# Designing a nanobody against a VapC family toxin

The target is a VapC family toxin from a type II toxin-antitoxin system of the DPANN group.

Target sequence: MGYLIDTSILIEIENNNHRIIEEIEKLRHSAETNLFISIFNFCEIYYGAINKNEKNKSKTVERLNEYDLLNTTQKTGKIFCELLCELKKAGKLIPYFDLFIAAIAVENNLTLITGDNHFRNISRLHQVILTI

Starting nanobody, numbered sequentially along the chain: EVQLVESGGGLVQAGGSLRLFCAASGFPVSSYHMAWLRQAPGKRREWVALIFDDGVTLYADSVKDRFTISRDNAKNTVSLQMNSLKPEDTAIYFCARREGVWPSLWGQGTQVTVSS

Folding the sequences together gives this model.
């Protein structure tokens, strides 16, 4: 069982939030257990670095490269559309970036670790919601 | 050159104590999270203890109340006091510098062997 780390949690790790770091350590079995991020999580963090005009953009990428990066596939797109249909029928839409992150987690049988309650609306998604 | 060098390992009887030391060079230990990890033969490395850059400490459940991580900023060292040692504590112990949840620098390790 593996974990996909959402952007809200990645930010807290970067800011040295002790409680969030403690929860991550408790959830994984080994210090060498891979943690995953999606291409969308990478985009959100990297865009933040560009938008702040950070001089050390390469260090941001180096830190993200410690995670196993997951790209999209055609299967991701199919799962995204299925989830979108389900959420539209229930009147519980979430932002498309979040829905793609969820689709990648479902596709790869990963548990999403997030601070965002939006994901509760997706019954197919295994998730751990941490209070920030 | 940045490096970490562990020392203090050895052979000890069950119930005994050891103190491990980690000397850092090329960076101040006070600016990073520092950790001890251990690896038994044929197993993956597991975390043991963590000291945050602000001094807060965290321990794995298997060693809580028996081990104490500390640092000496003036000597630029991190140490691990290990009490009430068990045969299950037998491993190579590594000091590591951490950035977030990932080790960014490792020492070579020091062997701890706990005999029954």
């Amino acid at each position: 069982m593996g974990y996909l780390i959402d952007t809200s949690i990645l930010i807290e790790i970067e800011n040295n939030n002790h409680r969030i770091i403690e929860e991550i350590e408790k959830l994984r079995h080994s210090a060498e257990t891979n943690l995953f991020i999606s291409i969308f999580n990478f985009c959100e963090i990297y865009y933040g670095a560009i938008n702040k005009n950070e001089k050390n953009k390469s260090k941001t990428v180096e830190r993200l490269n410690e995670y196993d990066l997951l790209n999209t596939t055609q299967k991701t797109g199919k799962i995204f559309c299925e989830l979108l249909c389900e959420l539209k029928k229930a009147g519980k839409l979430i932002p498309y970036f979040d829905l793609f992150i969820a689709a990648i987690a479902v596709e790869n049988n990963l548990t999403l670790i997030t601070g965002d309650n939006h994901f509760r609306n997706i019954s197919r998604l295994h998730q751990v919601i941490l209070t920030i | 050159e940045v490096q970490l060098v562990e020392s203090g390992g050895g052979l000890v009887q069950a119930g005994g104590s050891l103190r491990l030391f980690c000397a850092a060079s090329g960076f101040p230990v006070s600016s990073y999270h520092m950790a001890w990890l251990r690896q038994a033969p044929g197993k993956r490395r597991e975390w043991v203890a963590l000291i945050f850059d602000d001094g807060v400490t965290l321990y794995a459940d298997s060693v809580k109340d028996r081990f104490t991580i500390s640092r000496d900023n003036a000597k630029n060292t991190v140490s691990l006091q290990m009490n009430s040692l068990k045969p299950e504590d037998t491993a190579i112990y590594f000091c590591a510098r951490r950035e977030g949840v990932w080790p960014s620098l490792w020492g070579q390790g020091t062997q701890v062997t706990v005999s029954s």

All structures and outcomes described here are computer predictions about the interface, not laboratory measurements.

## CDR2 and CDR3 around target residues 13 to 22

In CDR2, the nanobody's D54 forms a hydrogen bond with target H18. What follows from changing D to S at position 54?

Result: The candidate is predicted to bind worse than the starting design, which remains the template, the design that receives the next mutation. Its placement on the target is uncertain, but serine may be too short to reach the histidine.

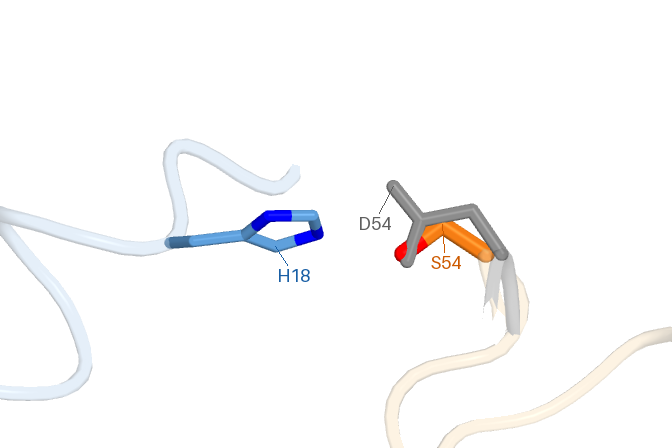
D to S at position 54, overlaid on the template's pose, with the old side chain in gray, the new one in orange and target H18 in blue. Throughout, dashed lines are the polar contacts of just the one model drawn; only those that persist from model to model count as bonds in the text.

Nearby, the nanobody's F52 rests against target H18 and I21. How does F to W at position 52 fare?

Result: This is a large predicted loss, and no reliable binding arrangement emerges. The space that holds a phenyl ring may be too tight for tryptophan's double ring.

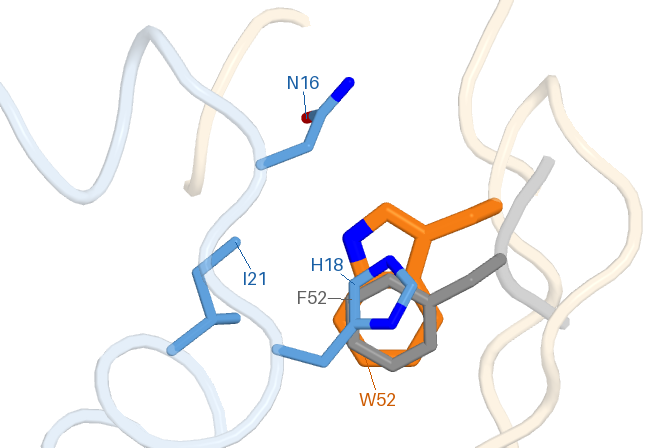
F to W at position 52, with target N16, H18 and I21.

In CDR3, G100 only grazes target I13. What is the effect of G to Y at position 100?

Result: The candidate comes out behind in the prediction. Tyrosine lies against target I13, E14, N16 and R63, so added contact alone is not enough. An aromatic ring may be a poor match for this largely polar patch.

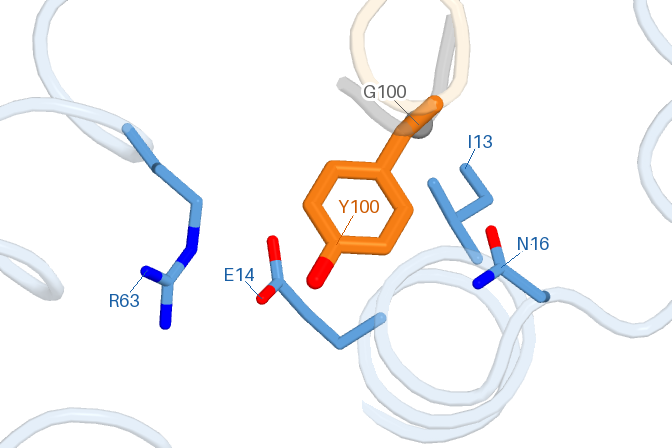
G to Y at position 100, among target I13, E14, N16 and R63.

The nanobody's L58, in CDR2, leans on target E22. What happens with L to Q at position 58?

Result: The candidate is predicted to bind much more weakly and cannot be placed with confidence. Although glutamate is charged at its tip, its stem is hydrocarbon and may prefer a nonpolar neighbor.

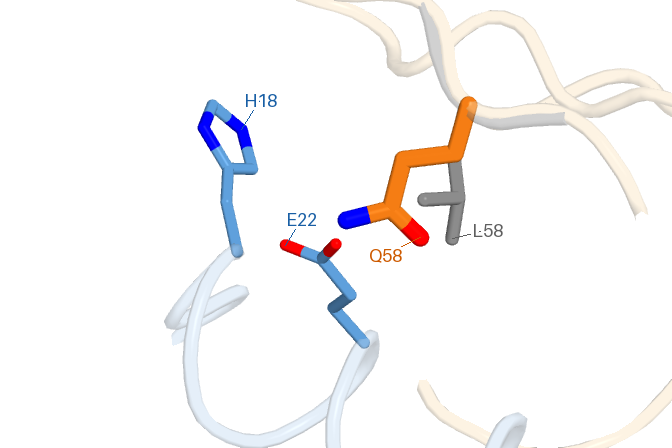
L to Q at position 58, overlaid on the template's pose, with target H18 and E22.

The template still has D54 hydrogen-bonded to target H18. How does D to M at position 54 compare?

Result: It falls far behind in the prediction, with no dependable picture of the complex. Methionine lacks aspartate's charge and accepts hydrogen bonds poorly, which probably leaves the histidine without a good partner.

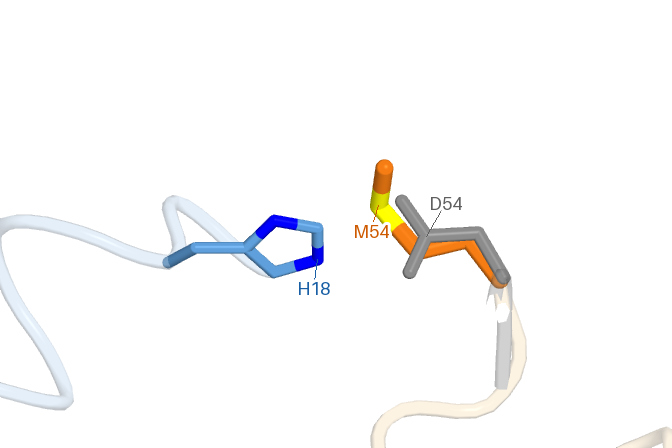
D to M at position 54, overlaid on the template's pose, beside target H18.

The nanobody's G100 has no side chain and scarcely reaches target I13. What does G to R at position 100 do?

Result: It brings a large predicted gain, and this candidate becomes the template. Arginine touches target I13, E14, N16 and R63, as tyrosine does, but also donates hydrogen bonds to the backbone of I13 and E14. These bonds plausibly outweigh repulsion from target R63. Elsewhere, the nanobody's W47 gains a hydrogen bond to the backbone of target E25, while its R45 loses a salt bridge with target E32.

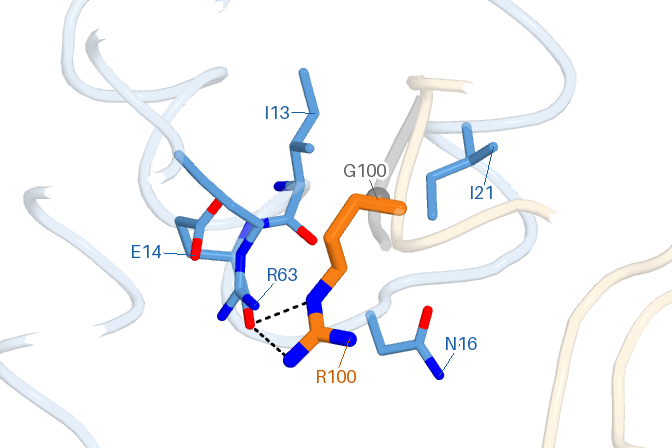
G to R at position 100, with target I13, E14, N16, I21 and R63.

With R100 now bonded to the backbone of target I13 and E14, what comes of R to W at position 100?

Result: Predicted binding is much worse, and the binding geometry is unresolved. As with tyrosine, a rigid ring seems unable to do the work of a flexible chain with a positive tip.

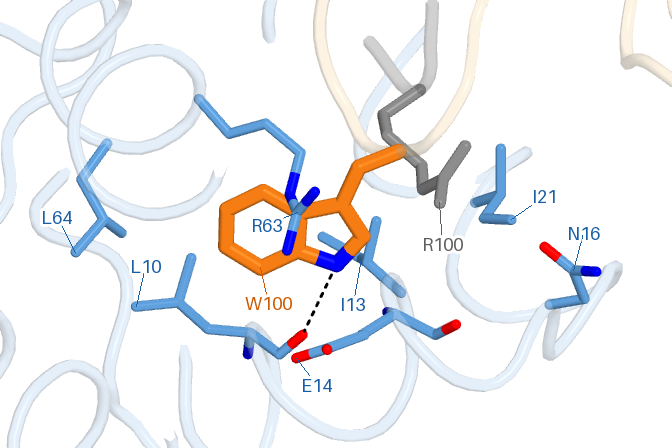
R to W at position 100, with target residues including I13, E14, N16 and R63.

## The three CDRs, from target H18 across to Y67

In CDR3, R98 forms a salt bridge with target E25 while lying near target R28, and W102 sits against target L35, E66 and Y67. How do R to D at position 98 and W to Y at position 102 fare together?

Result: The pair produces a large predicted loss. The nanobody's D98 puts a negative charge near target E25, while its Y102 keeps tryptophan's neighbors and adds a hydrogen bond to the backbone of target L35. Turning attraction into repulsion is a likely cause, though this candidate does not separate the two mutations.

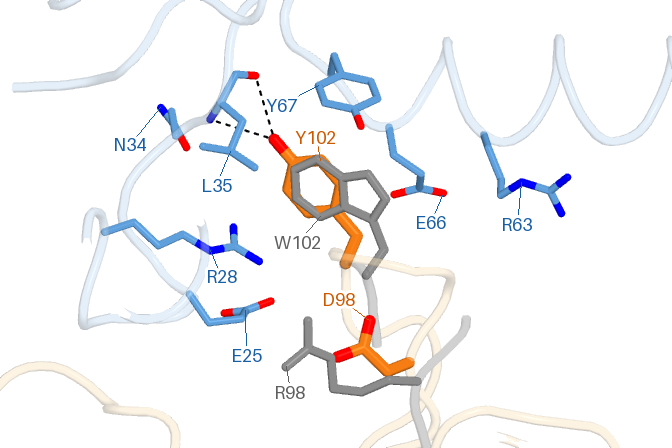
R to D at position 98 and W to Y at position 102, with target residues including E25, R28, L35, E66 and Y67.

H33 in CDR1 hydrogen-bonds to target N16 and touches target H18, the partner of the nanobody's D54. What happens when H to S at position 33 accompanies D to G at position 54?

Result: The candidate is predicted to bind more weakly. Its S33 makes no consistent contact, and its G54 only brushes target H18. The missing hydrogen bonds probably matter, but each mutation's share is unknown.

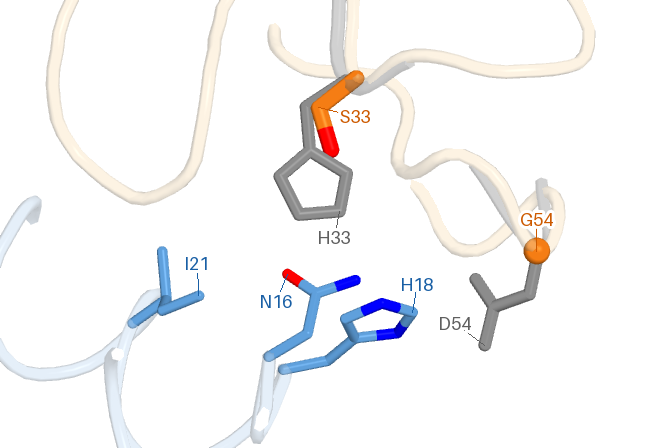
H to S at position 33 and D to G at position 54, with target N16, H18 and I21.

The nanobody's L58 touches target E22, while its V101 nestles against target I13 and I21 and makes a backbone hydrogen bond to target R28. What is the combined effect of L to R at position 58 and V to S at position 101?

Result: The candidate comes out far behind in the prediction, even though its R58 forms a salt bridge with target E22. The nanobody shifts, and its S101 trades valine's contacts for a hydrogen bond to target E66 and contact with target Y67. Leaving the isoleucines may be costly, but either mutation could be responsible.

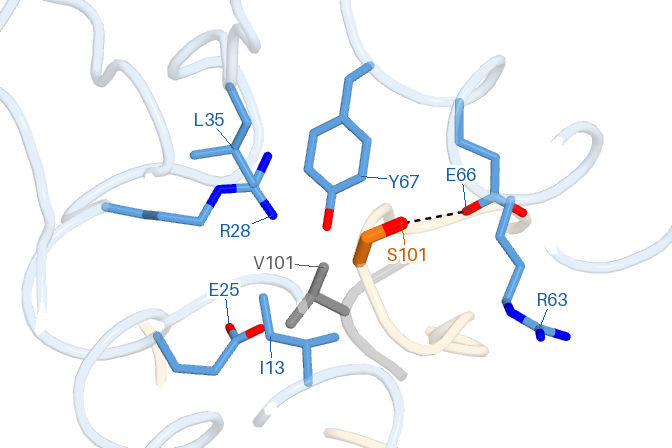
V to S at position 101, with target residues including I13, R28, E66 and Y67.

The template retains V101 against target I13 and I21. What does V to N at position 101 do alone?

Result: A large predicted loss follows. Asparagine touches target Y67 instead of the isoleucines, and the backbone bond to target R28 disappears. This suggests that the site needs a hydrophobic side chain to keep the loop seated.

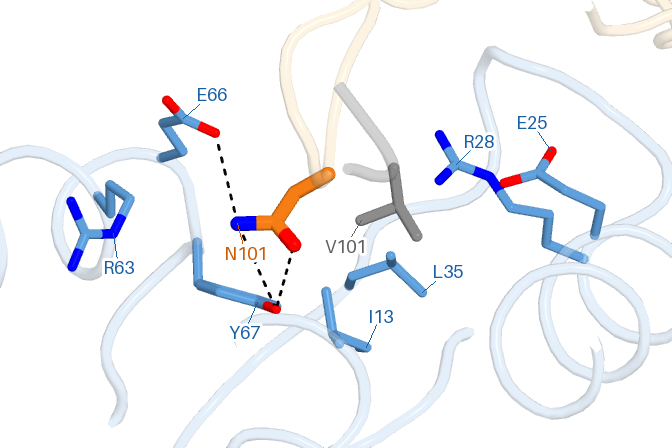
V to N at position 101, with target residues including I13, R28 and Y67.

The nanobody's R98 pairs with target E25 but also lies close to the like charge of target R28. How does R to L at position 98 turn out?

Result: The candidate is predicted to bind worse. Leucine finds no lasting contact with the target, so the salt bridge appears to be worth more than the nearby repulsion costs.

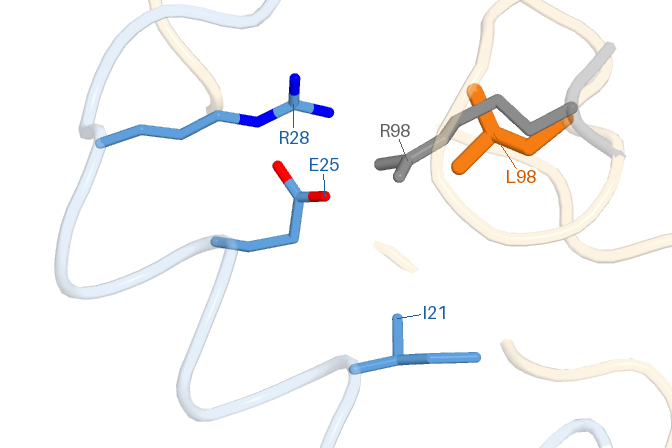
R to L at position 98, with target I21, E25 and R28.

In the current template, F52 contacts target H18, I21 and E22. What follows from F to Y at position 52?

Result: Binding is predicted to be much weaker, with no trustworthy placement of the nanobody. Tyrosine adds only a hydroxyl group. Together with the tryptophan result, this points to a snug site with little tolerance for extra bulk or polarity.

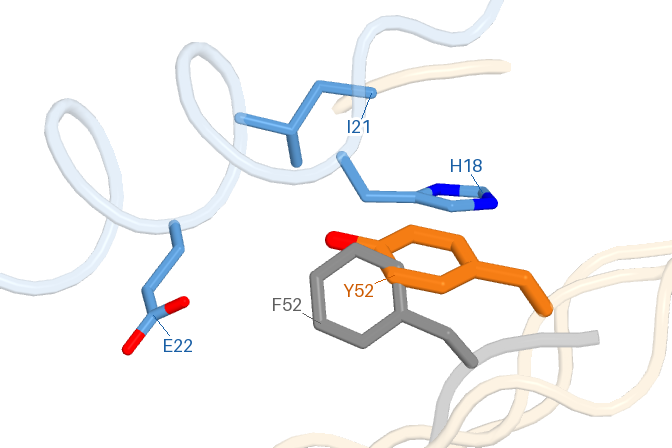
F to Y at position 52, with target H18, I21 and E22.

## CDR2 and CDR3 against the target's helices

The nanobody's L58 rests on target E22, and its R100 bonds to the backbone of target I13 and E14. What comes of L to V at position 58 together with R to K at position 100?

Result: This candidate comes out ahead in the prediction, and both mutations enter the template. Its V58 still touches target E22. Its K100 keeps the bond to the backbone of target E14 and exchanges the one to I13 for one to N16. In the framework, E46 gains a hydrogen bond to target H29, while W47 loses its bond to target E25. Both mutations keep the character of the old side chain in a smaller form that may fit more easily, but neither can be credited alone.

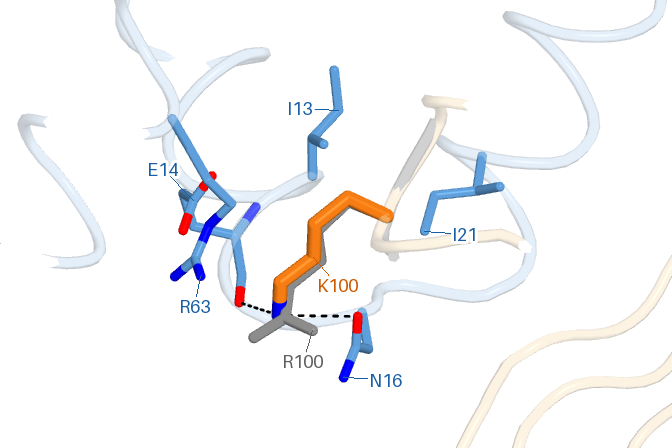
R to K at position 100, with target I13, E14, N16, I21 and R63.

The nanobody's V101 lies against target I13 and I21, its backbone bonded to target R28. How does V to I at position 101 compare?

Result: The candidate is predicted to bind more tightly and becomes the template. Isoleucine keeps the same partners, so its contacts alone do not explain the gain. Its extra carbon may fill the hydrophobic space more completely.

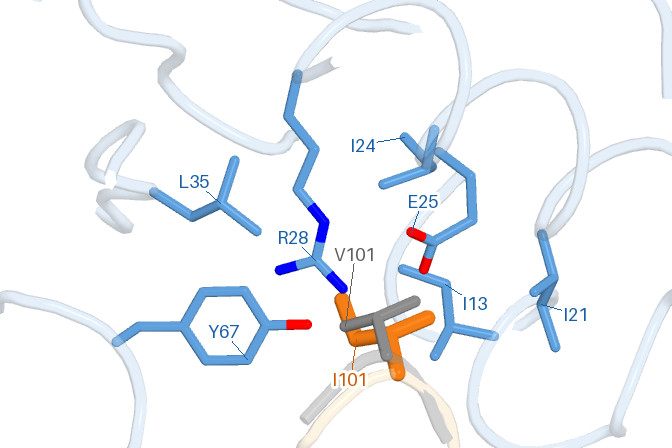
V to I at position 101, with target residues including I13, I21, I24 and R28.

In CDR2, V56 sits against target H18. What is the effect of V to S at position 56?

Result: The predicted loss is large. Serine hardly reaches the histidine, and among several changes elsewhere, the nanobody's D61 loses a salt bridge with target K26 while its E99 gains one with target R63. Valine's branched, nonpolar surface probably helps steady CDR2 against the histidine ring.

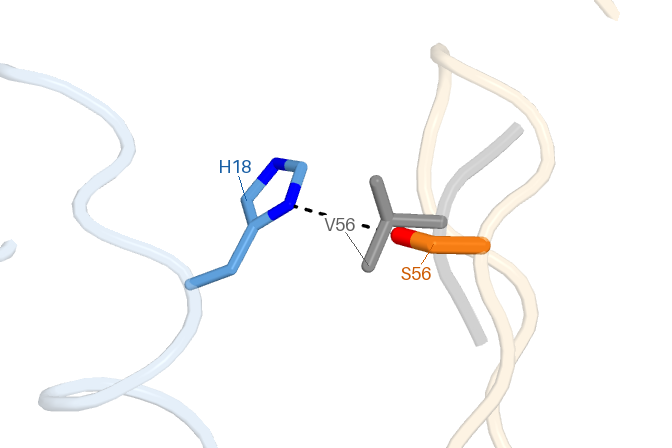
V to S at position 56, beside target H18.

The template's V58 is in contact with target E22. What happens with V to Y at position 58?

Result: The candidate falls behind in the prediction. Tyrosine reaches both E22 and E25 on the target, but the nanobody's W47 and D61 lose their contacts with target K26. The bulky ring may disturb the fit of the neighboring framework.

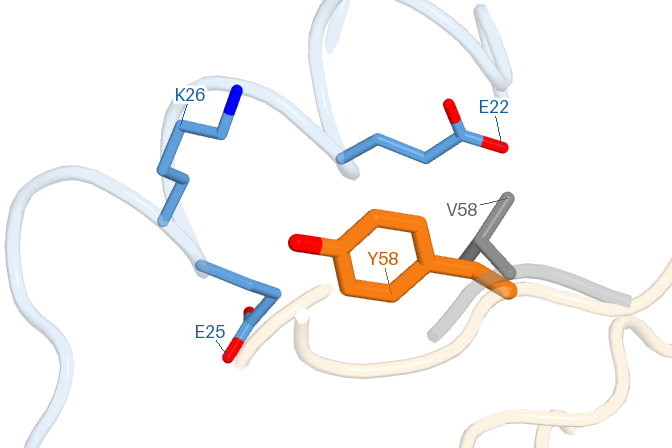
V to Y at position 58, with target E22, E25 and K26.

In CDR3, W102 spans target L35, E66 and Y67. How does W to S at position 102 fare?

Result: It is predicted to bind worse. Serine forms hydrogen bonds with target E66 but gives up target L35 and Y67, and the nanobody's I101 moves off target I13 toward I24 and L35. The new bonds apparently cannot replace tryptophan's broad surface.

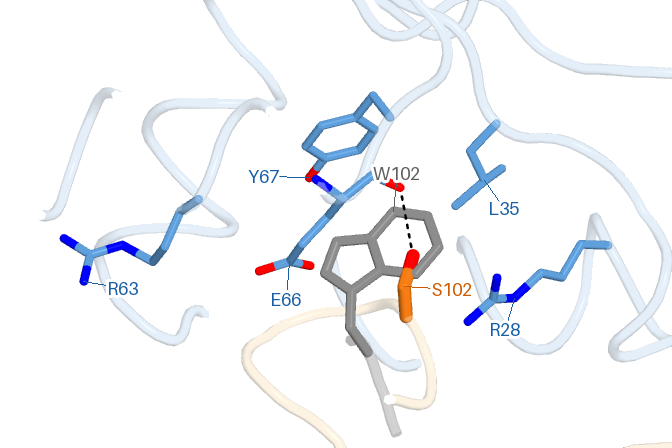
W to S at position 102, with target R28, L35, R63, E66 and Y67.

## The interface as a whole

The best design carries L to V at position 58, G to K at position 100 and V to I at position 101. It is predicted to bind much better than the starting nanobody, and its interface is modelled with confidence.

Best design: EVQLVESGGGLVQAGGSLRLFCAASGFPVSSYHMAWLRQAPGKRREWVALIFDDGVTVYADSVKDRFTISRDNAKNTVSLQMNSLKPEDTAIYFCARREKIWPSLWGQGTQVTVSS

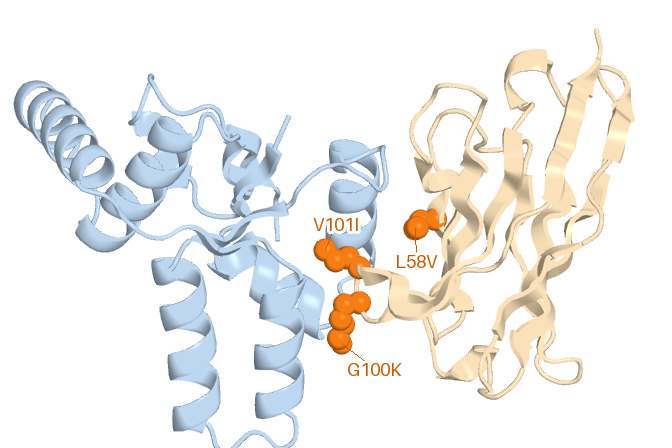
The whole complex, with the target in pale blue, the nanobody in pale orange and its mutated side chains V58, K100 and I101 as orange spheres.

In CDR3, the predictions favor a long, positive hydrogen-bond donor at position 100, reaching the backbone of target E14. They favor a branched hydrophobic residue at 101 against target I13 and I21, with isoleucine ahead of valine. Arginine at 98 for target E25 and tryptophan at 102 for target L35, E66 and Y67 complete the loop's hold.

In CDR2, they favor surrounding target H18 with phenylalanine at 52, aspartate at 54 and valine at 56, while a modest aliphatic residue at 58 meets target E22. The modelled interface also has the nanobody's H33 bonded to target N16, and framework residues R44 to W47 and D61 along the target's stretch from E25 to E32. H33 is never mutated alone and the framework is never mutated, so their preferences remain open.

The predictions argue against aromatic rings at nanobody position 100, larger rings at 52, polar residues at 56 or 101, and polar or bulky ones at 58. They also discourage shrinking the side chain at 102 or giving up the charge at 54 or 98. Overall, they favor side chains matched to each patch in size and chemistry over those that simply touch more of the target.